Mutating a minibinder against T02C1.1

The target was the uncharacterized RING finger protein T02C1.1 from Caenorhabditis elegans.

Target sequence: MRDEDFCCAVCLDFFVEPCIIECGHSYCRFCIESHLNINEKCPLCRAHTGNPIRNRQLESLTMSYVSSRNISTEYYERMKSYQKKLLLQNRALVIIWTELNKRPGHSTELCNLVRNVQDEELKSEIMWQVKQQVGVGLEHTGDLQEENVTIRLKNSSSQQ

Starting binder: MRRMTLEEFLRRAREILEEVVAEYKRRKAASGGSISSKRLARAAFNTLKQRAGELLERYEESQ

Folding the sequences together gives this model.
């Protein structure tokens, strides 16, 4: 087995949270999501991608291979960095969601900007995605998980 | 040492949204309608999310 057997073709590094797409190719979740922002086709074979699905088998094999090569420390630090970035993204969305729910007389410039987005498709997508990603976290945490601090930021942003 | 206030964070988030909206409009016009508007809007949201997360990281580091 060679390093290339466990590397993402987009980032040219070992798989982190690999996802498989309809054609059978796999990529790091971050890599395929970023690619889909600009192109809907597989980077390798140009087939339609569909929705990426987490490839847990490839993830496990990659972690085992990395461990056998004695490069686990760098690999796990990379994984932790990605997970931290995702957490920060969710927390930033909570701040934005909080501003979107303020009454018009108390809203910030950001809320007014989103309300004034003229393209209805873009406005609808922003509002829907924020509600889905923030609403799920808020509704399920009653008392928030240890890494989610969304309610605390809401309280600190208030003006009186 | 410089601290970023919440007000400054929200101001910078506004700038990010303006840039994301501008890029979305450019891509929509350049595609001539051949790319789904829903797909372009999702890409714009993902960019907003990524850049907002980076901004929040700087905010927390400044505290």
């Amino acid at each position: 087995m060679r390093d290339e057997d466990f590397c993402c073709a987009v980032c040219l590094d070992f798989f982190v949270e690999p996802c498989i797409i309809e054609c059978g190719h796999s990529y790091c979740r971050f890599c395929i999501e970023s690619h889909l922002n600009i192109n809907e086709k597989c980077p390798l074979c140009r087939a339609h991608t569909g929705n990426p699905i987490r490839n847990r088998q490839l993830e496990s094999l990659t972690m085992s291979y990395v461990s056998s090569r004695n490069i686990s420390t760098e690999y796990y630090e990379r994984m932790k960095s990605y997970q931290k970035k995702l957490l920060l993204q969710n927390r930033a969305l909570v701040i934005i969601w909080t501003e979107l729910n303020k009454r018009p007389g108390h809203s910030t410039e950001l809320c007014n900007l989103v309300r004034n987005v003229q393209d209805e498709e873009l406005k609808s997508e922003i509002m829907w995605q924020v509600k889905q990603q923030v609403g799920v976290g808020l509704e399920h945490t009653g008392d928030l998980q240890e890494e989610n601090v969304t309610i605390r930021l809401k309280n600190s942003s208030s003006q009186q | 040492m410089r601290r970023m206030t919440l007000e400054e964070f929200l101001r910078r988030a506004r700038e990010i949204l303006e840039e994301v909206v501008a890029e979305y409009k450019r891509r929509k016009a350049a595609s001539g309608g051949s790319i789904s508007s829903k797909r372009l809007a999702r890409a714009a949201f993902n960019t907003l999310k990524q850049r907002a997360g980076e901004l929040l990281e700087r905010y927390e580091e400044s505290q």

Every structure and outcome here came from computational prediction, and no affinity was measured.

1. L6K probably lowered predicted affinity relative to the starting binder, which remained the template. Leu6, in the binder's first helix, had grazed target Ser157, while lysine grazed target Ile95 and Glu99. Elsewhere, binder Lys49 lost its hydrogen bond to target Gln133, but others formed, leaving no clear cause.

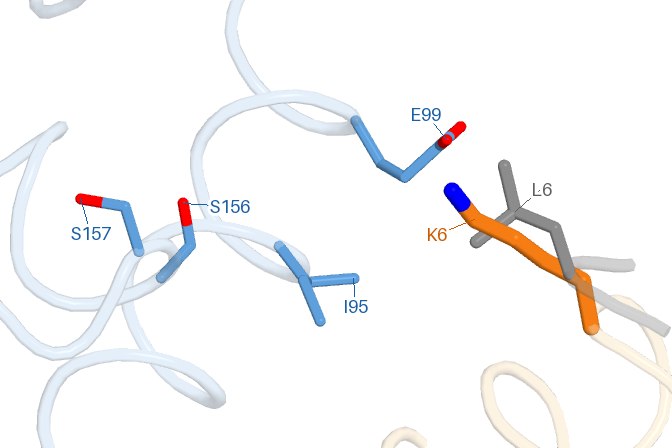
L6K is shown with the old side chain in gray, the new in orange, and target Ile95, Glu99 and Ser157 in blue. Throughout, dashed lines are the polar contacts of just the one model drawn; the discussion ignores those that don't recur across predictions.

2. E18M left predicted affinity about the same and was not kept. Binder Glu18, in the first helix, had rested against target Leu113. Methionine, although more hydrophobic, made only slight contact with that leucine.

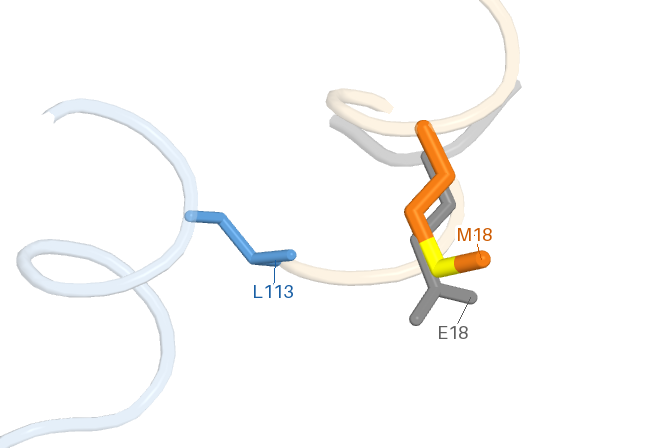
E18M is shown beside target Leu113.

3. A41R was expected neither to help nor to hurt, and the template stood. Like alanine, arginine at this second-helix position lay against target Glu121, Leu122 and Glu125. It added a salt bridge to Glu121, but binder Arg42 lost its own to Glu125, so one charge pair may simply have replaced another.

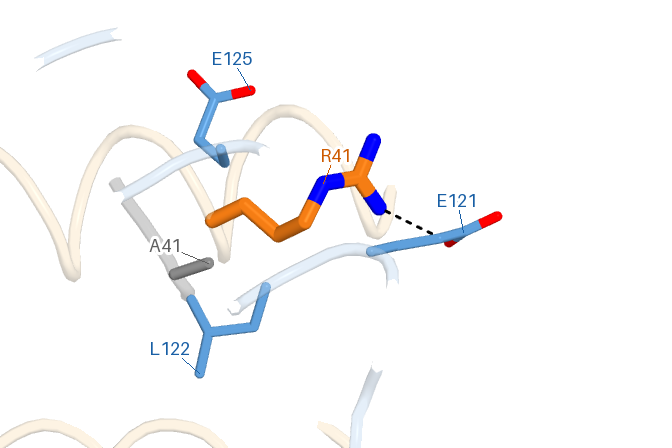
A41R is shown with target Glu121, Leu122 and Glu125.

4. R14F+S37H+A41Y+K49M made little difference to predicted affinity and was set aside. The binder shifted, and Tyr41 hydrogen-bonded to the target backbone from Asn112 to Arg115. Binder Phe14 met target Glu99, Leu100 and Arg103 instead of Glu109, while binder positions 37 and 49 let go of target Glu121 and Gln133. The new contacts apparently only offset those given up.

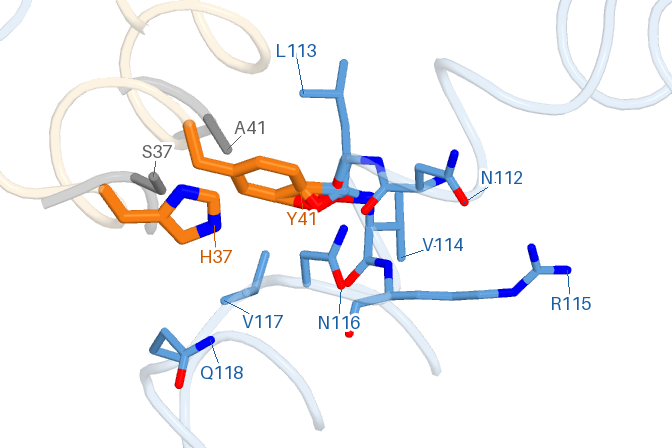
A41Y and S37H are shown with target Asn112 through Gln118, the old binder overlaid on the new pose.

5. L6K+R12E+E18V+A52L was predicted to destabilize the complex and was dropped. Binder Lys6 formed a salt bridge with target Glu99 but approached the like charge of target Lys102. Binder Leu52 reached target Ile96, and Glu12 made no lasting contact. Binder Val18 only brushed target Leu113, which also lost binder Leu17. Thinner packing there may have mattered, though no single mutation could be blamed.

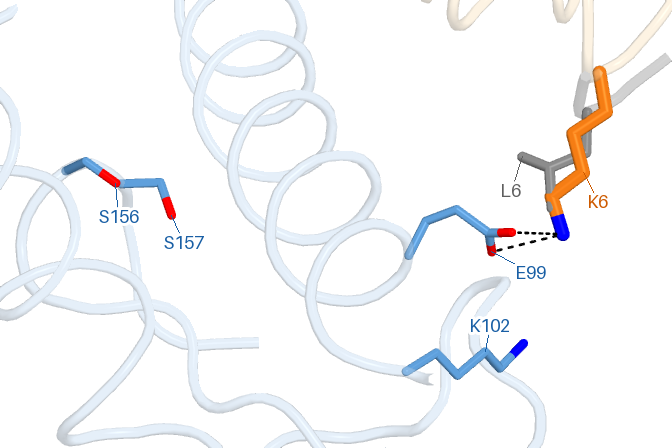
L6K is shown with target Glu99, Lys102, Ser156 and Ser157.

6. With F45I, predicted affinity held level, and phenylalanine stayed. Its ring, on the binder's second helix, had spanned target Leu93, Gln129, Val130 and Gln133. Isoleucine kept Leu93 and otherwise met target Leu122, Glu125 and Ile126, suggesting that this patch accepts more than one hydrophobic shape.

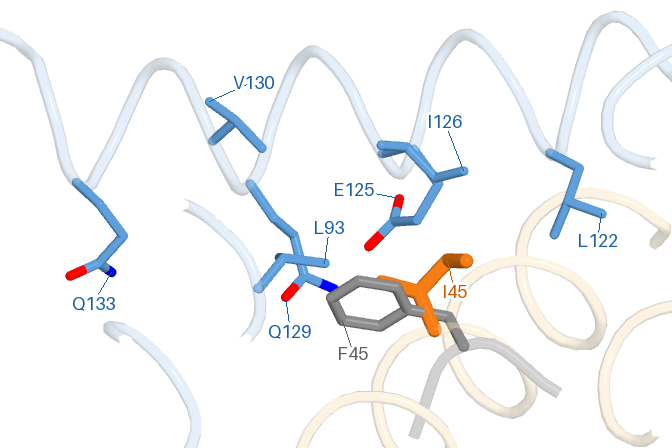
F45I is shown among target Leu93, Leu122, Ile126, Gln129 and Val130.

7. R14A+E18Q was predicted to stabilize the complex and became the template. In the first helix, binder Arg14 had leaned on target Glu109, whereas alanine contacted both Glu109 and Leu110. Binder Gln18 kept the contact with target Leu113, and binder Gln50 gained a hydrogen bond to target Ser34. A small side chain at 14 may fit the target helix more snugly, but neither mutation was tested alone.

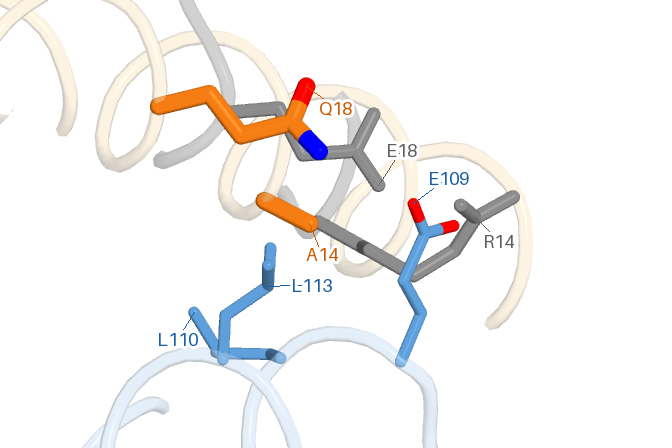
R14A and E18Q are shown with target Glu109, Leu110 and Leu113.

8. L56A gave higher predicted affinity and was carried forward. Leu56, in the binder's second helix, had touched target Leu88, Arg91, Ala92 and Ile95, of which alanine retained only Leu88 and Ala92. Binder Phe9 now reached Ala92 too, and binder Arg42 hydrogen-bonded to target Asn51. Removing bulk perhaps let the surrounding residues settle better.

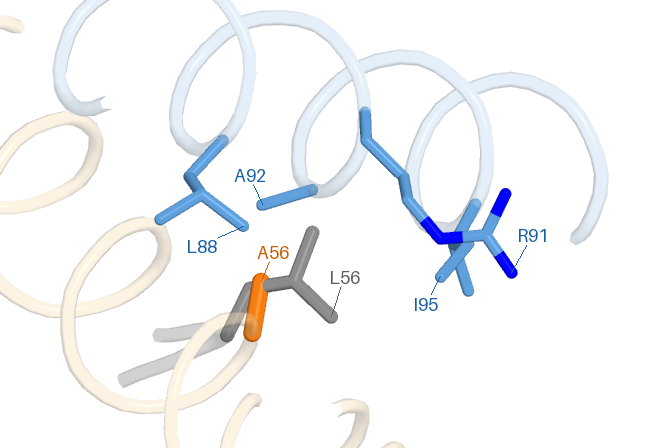
L56A is shown with target Leu88, Arg91, Ala92 and Ile95.

9. Q18W was expected to hurt badly and was rejected. Tryptophan pressed on target Leu113, which glutamine only skimmed in this template. However, binder Arg27 and Ala43 lost contact with target Asn37, and binder Lys49 lost its hydrogen bond to target Gln133. Accommodating the large ring may have disturbed distant parts of the interface.

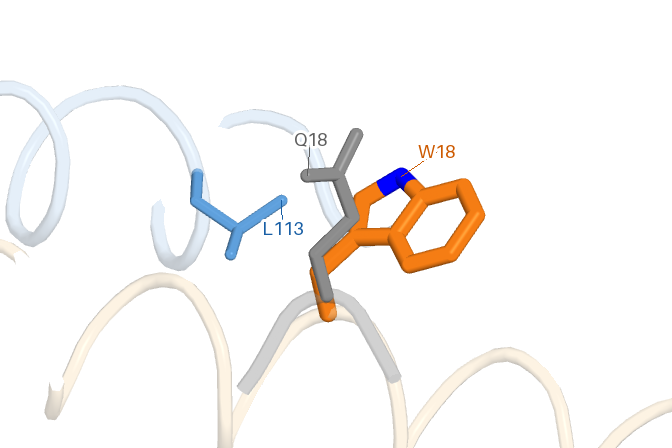
Q18W is shown beside target Leu113.

10. R3K+L6K+S34R+Y59M brought no clear change in predicted affinity and was not adopted. The binder's loop residues Lys3 and Arg34 had no steady partners, while Lys6 and second-helix Met59 packed more fully on target Ile95 than their predecessors. Losses elsewhere, including the hydrogen bond from binder Arg27 to the backbone of target Asn37, may have cancelled any benefit.

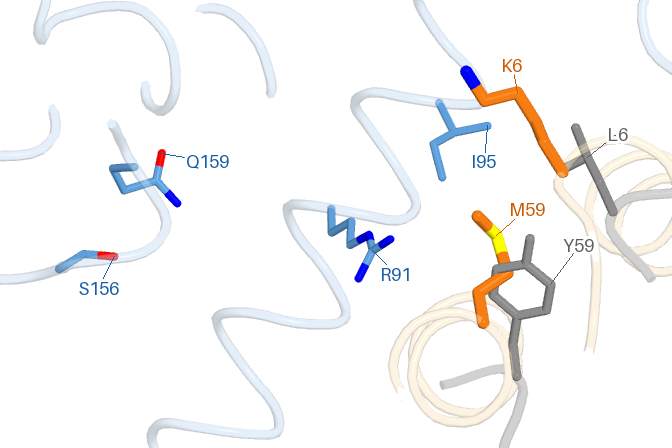
Y59M and L6K are shown with target Arg91, Ile95, Ser156 and Gln159.

11. L6K+S34R was predicted to be roughly neutral, leaving the template in place. Binder position 6 traded a light touch on target Ile95 for proximity to the positive target Lys102, and position 34 lost a faint contact with target Glu40. Both old contacts were marginal, which may explain the tolerance.

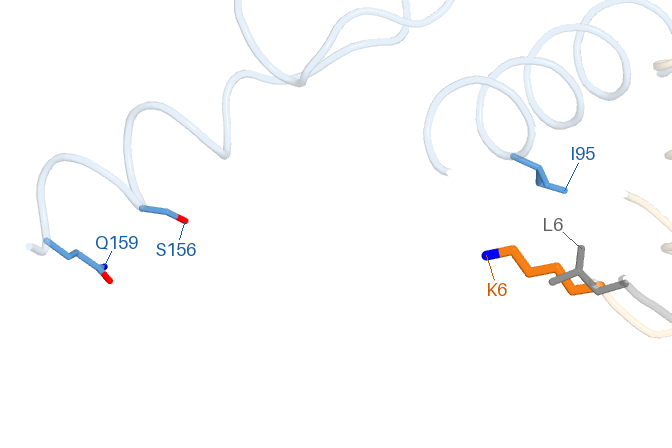
L6K is shown with target Ile95, Ser156 and Gln159.

12. After K25E, predicted affinity was about unchanged, and so the template stayed. Lys25, in the binder's first helix, had no stable target contact, whereas glutamate came near the negative target Asp119. A new salt bridge between binder Lys38 and target Glu121 possibly balanced that repulsion.

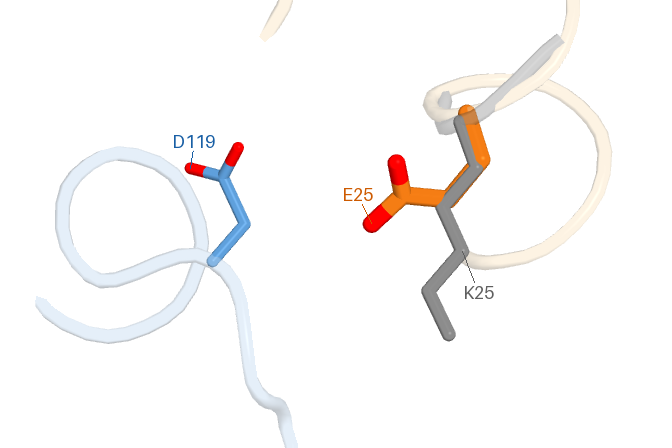
K25E is shown with target Asp119.

13. R3Q+K28N+Q50Y+G53R was predicted to destabilize the complex greatly and was discarded. Binder Gln3 stayed unengaged, while K28N removed the salt bridge to target Asp119. In the second helix, Tyr50 replaced hydrogen bonds to target Ser34 and Asn37 with packing, and Arg53 reached target Phe30, Ser34, Lys85 and Gln89. The binder shifted, loosening first-helix contacts. Lost polar pairings and bulk in place of glycine were both plausible causes, but could not be separated.

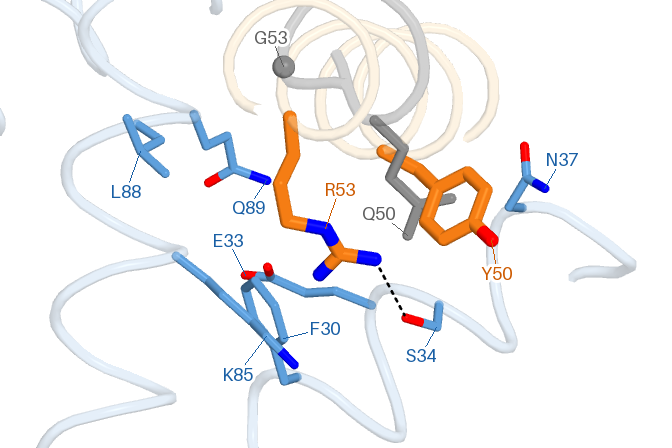
Q50Y and G53R are shown with target Phe30, Ser34, Asn37, Lys85 and Gln89.

14. Y24I+R42A gave slightly lower predicted affinity and was not retained. Binder Tyr24, in the first helix, had hydrogen-bonded to target Asp119 and rested on Leu122. Isoleucine, lacking a hydroxyl, kept only the leucine contact. Binder Ala42 gave up arginine's salt bridge to target Glu125 and hydrogen bond to Asn51. Either mutation could have contributed to the small cost.

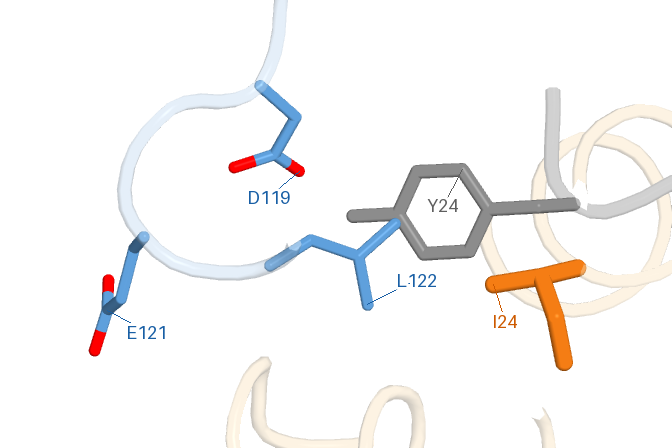
Y24I is shown with target Asp119, Glu121 and Leu122.

15. L6K, alone on the current template, was expected to have little effect and was left out. Lysine again sat near target Lys102 instead of brushing Ile95. Its probable penalty in the first design therefore did not carry over to this background.

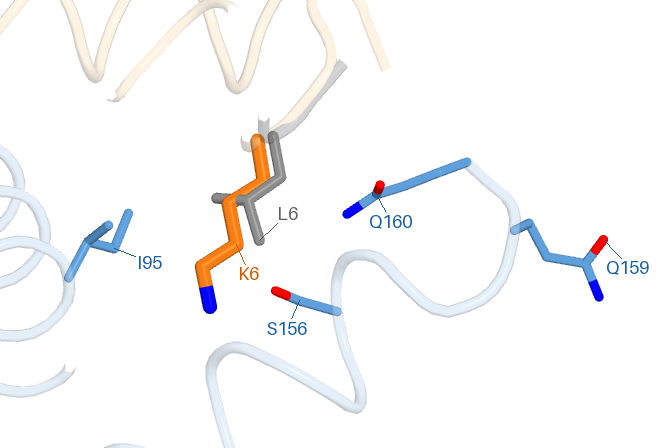
L6K is shown with target Ile95, Ser156, Gln159 and Gln160.

16. E7A+E15R+K25E+Y59M was expected to help slightly and became the template. Binder positions 7, 15 and 25, all in the first helix, had no steady target contact before or after, and Met59 grazed target Ile95 as tyrosine had. Binder Lys49 lost a salt bridge to target Glu33. The contacts did not explain the gain.

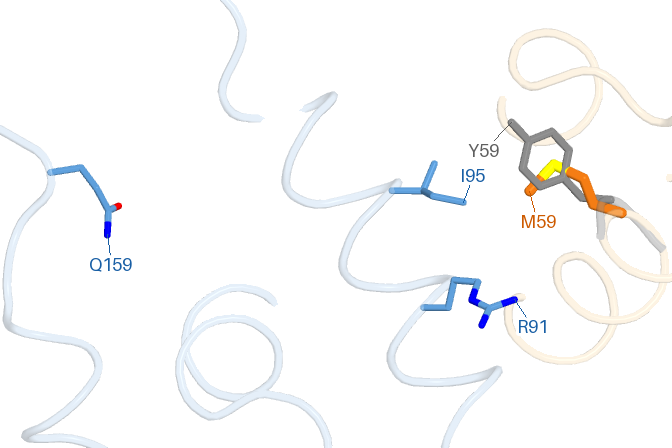
Y59M is shown with target Arg91, Ile95 and Gln159.

Design 16 was the best overall, carrying E7A+R14A+E15R+E18Q+K25E+L56A+Y59M. Its predicted affinity was far higher than the starting binder's, and its interface was modelled with confidence.

Final binder: MRRMTLAEFLRRAARILQEVVAEYERRKAASGGSISSKRLARAAFNTLKQRAGELAERMEESQ

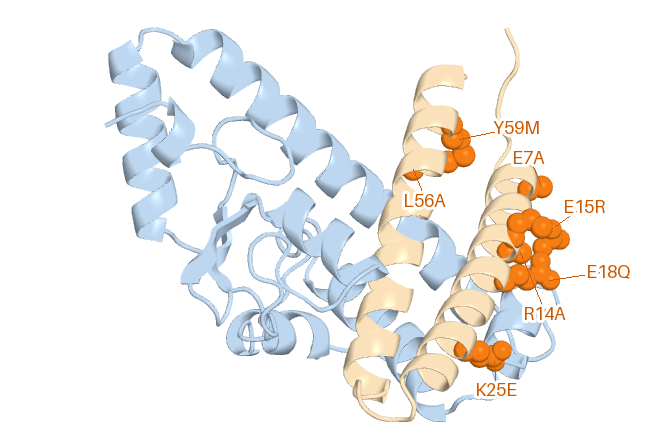
The final complex is shown with the target in pale blue, the binder in pale orange and the mutated side chains as orange spheres.

For this target, the predictions favored a hydrophobic face spread over two helices. Binder Phe9 covered target Ala92 and Ile95, binder Leu17 covered target Leu110, Leu113 and Val114, and binder Val21 met target Leu122. Binder position 45 accepted phenylalanine or isoleucine against target Leu93. Alanine was preferred to leucine at binder position 56 and, together with Gln18, to arginine at 14.

Polar partners surrounded that face in the favored design: binder Tyr24 and Lys28 for target Asp119, binder Arg39 and Arg42 for target Glu40 and Glu125, and binder Glu60 for target Arg91. Binder Arg27 and Thr47 hydrogen-bonded to target Asn37, and binder Gln50 to target Ser34. The predictions gave no reason to put lysine at binder position 6. They argued against tryptophan at 18, against removing Tyr24 and Arg42 together, and against combining bulky residues at 50 and 53 with the loss of Lys28.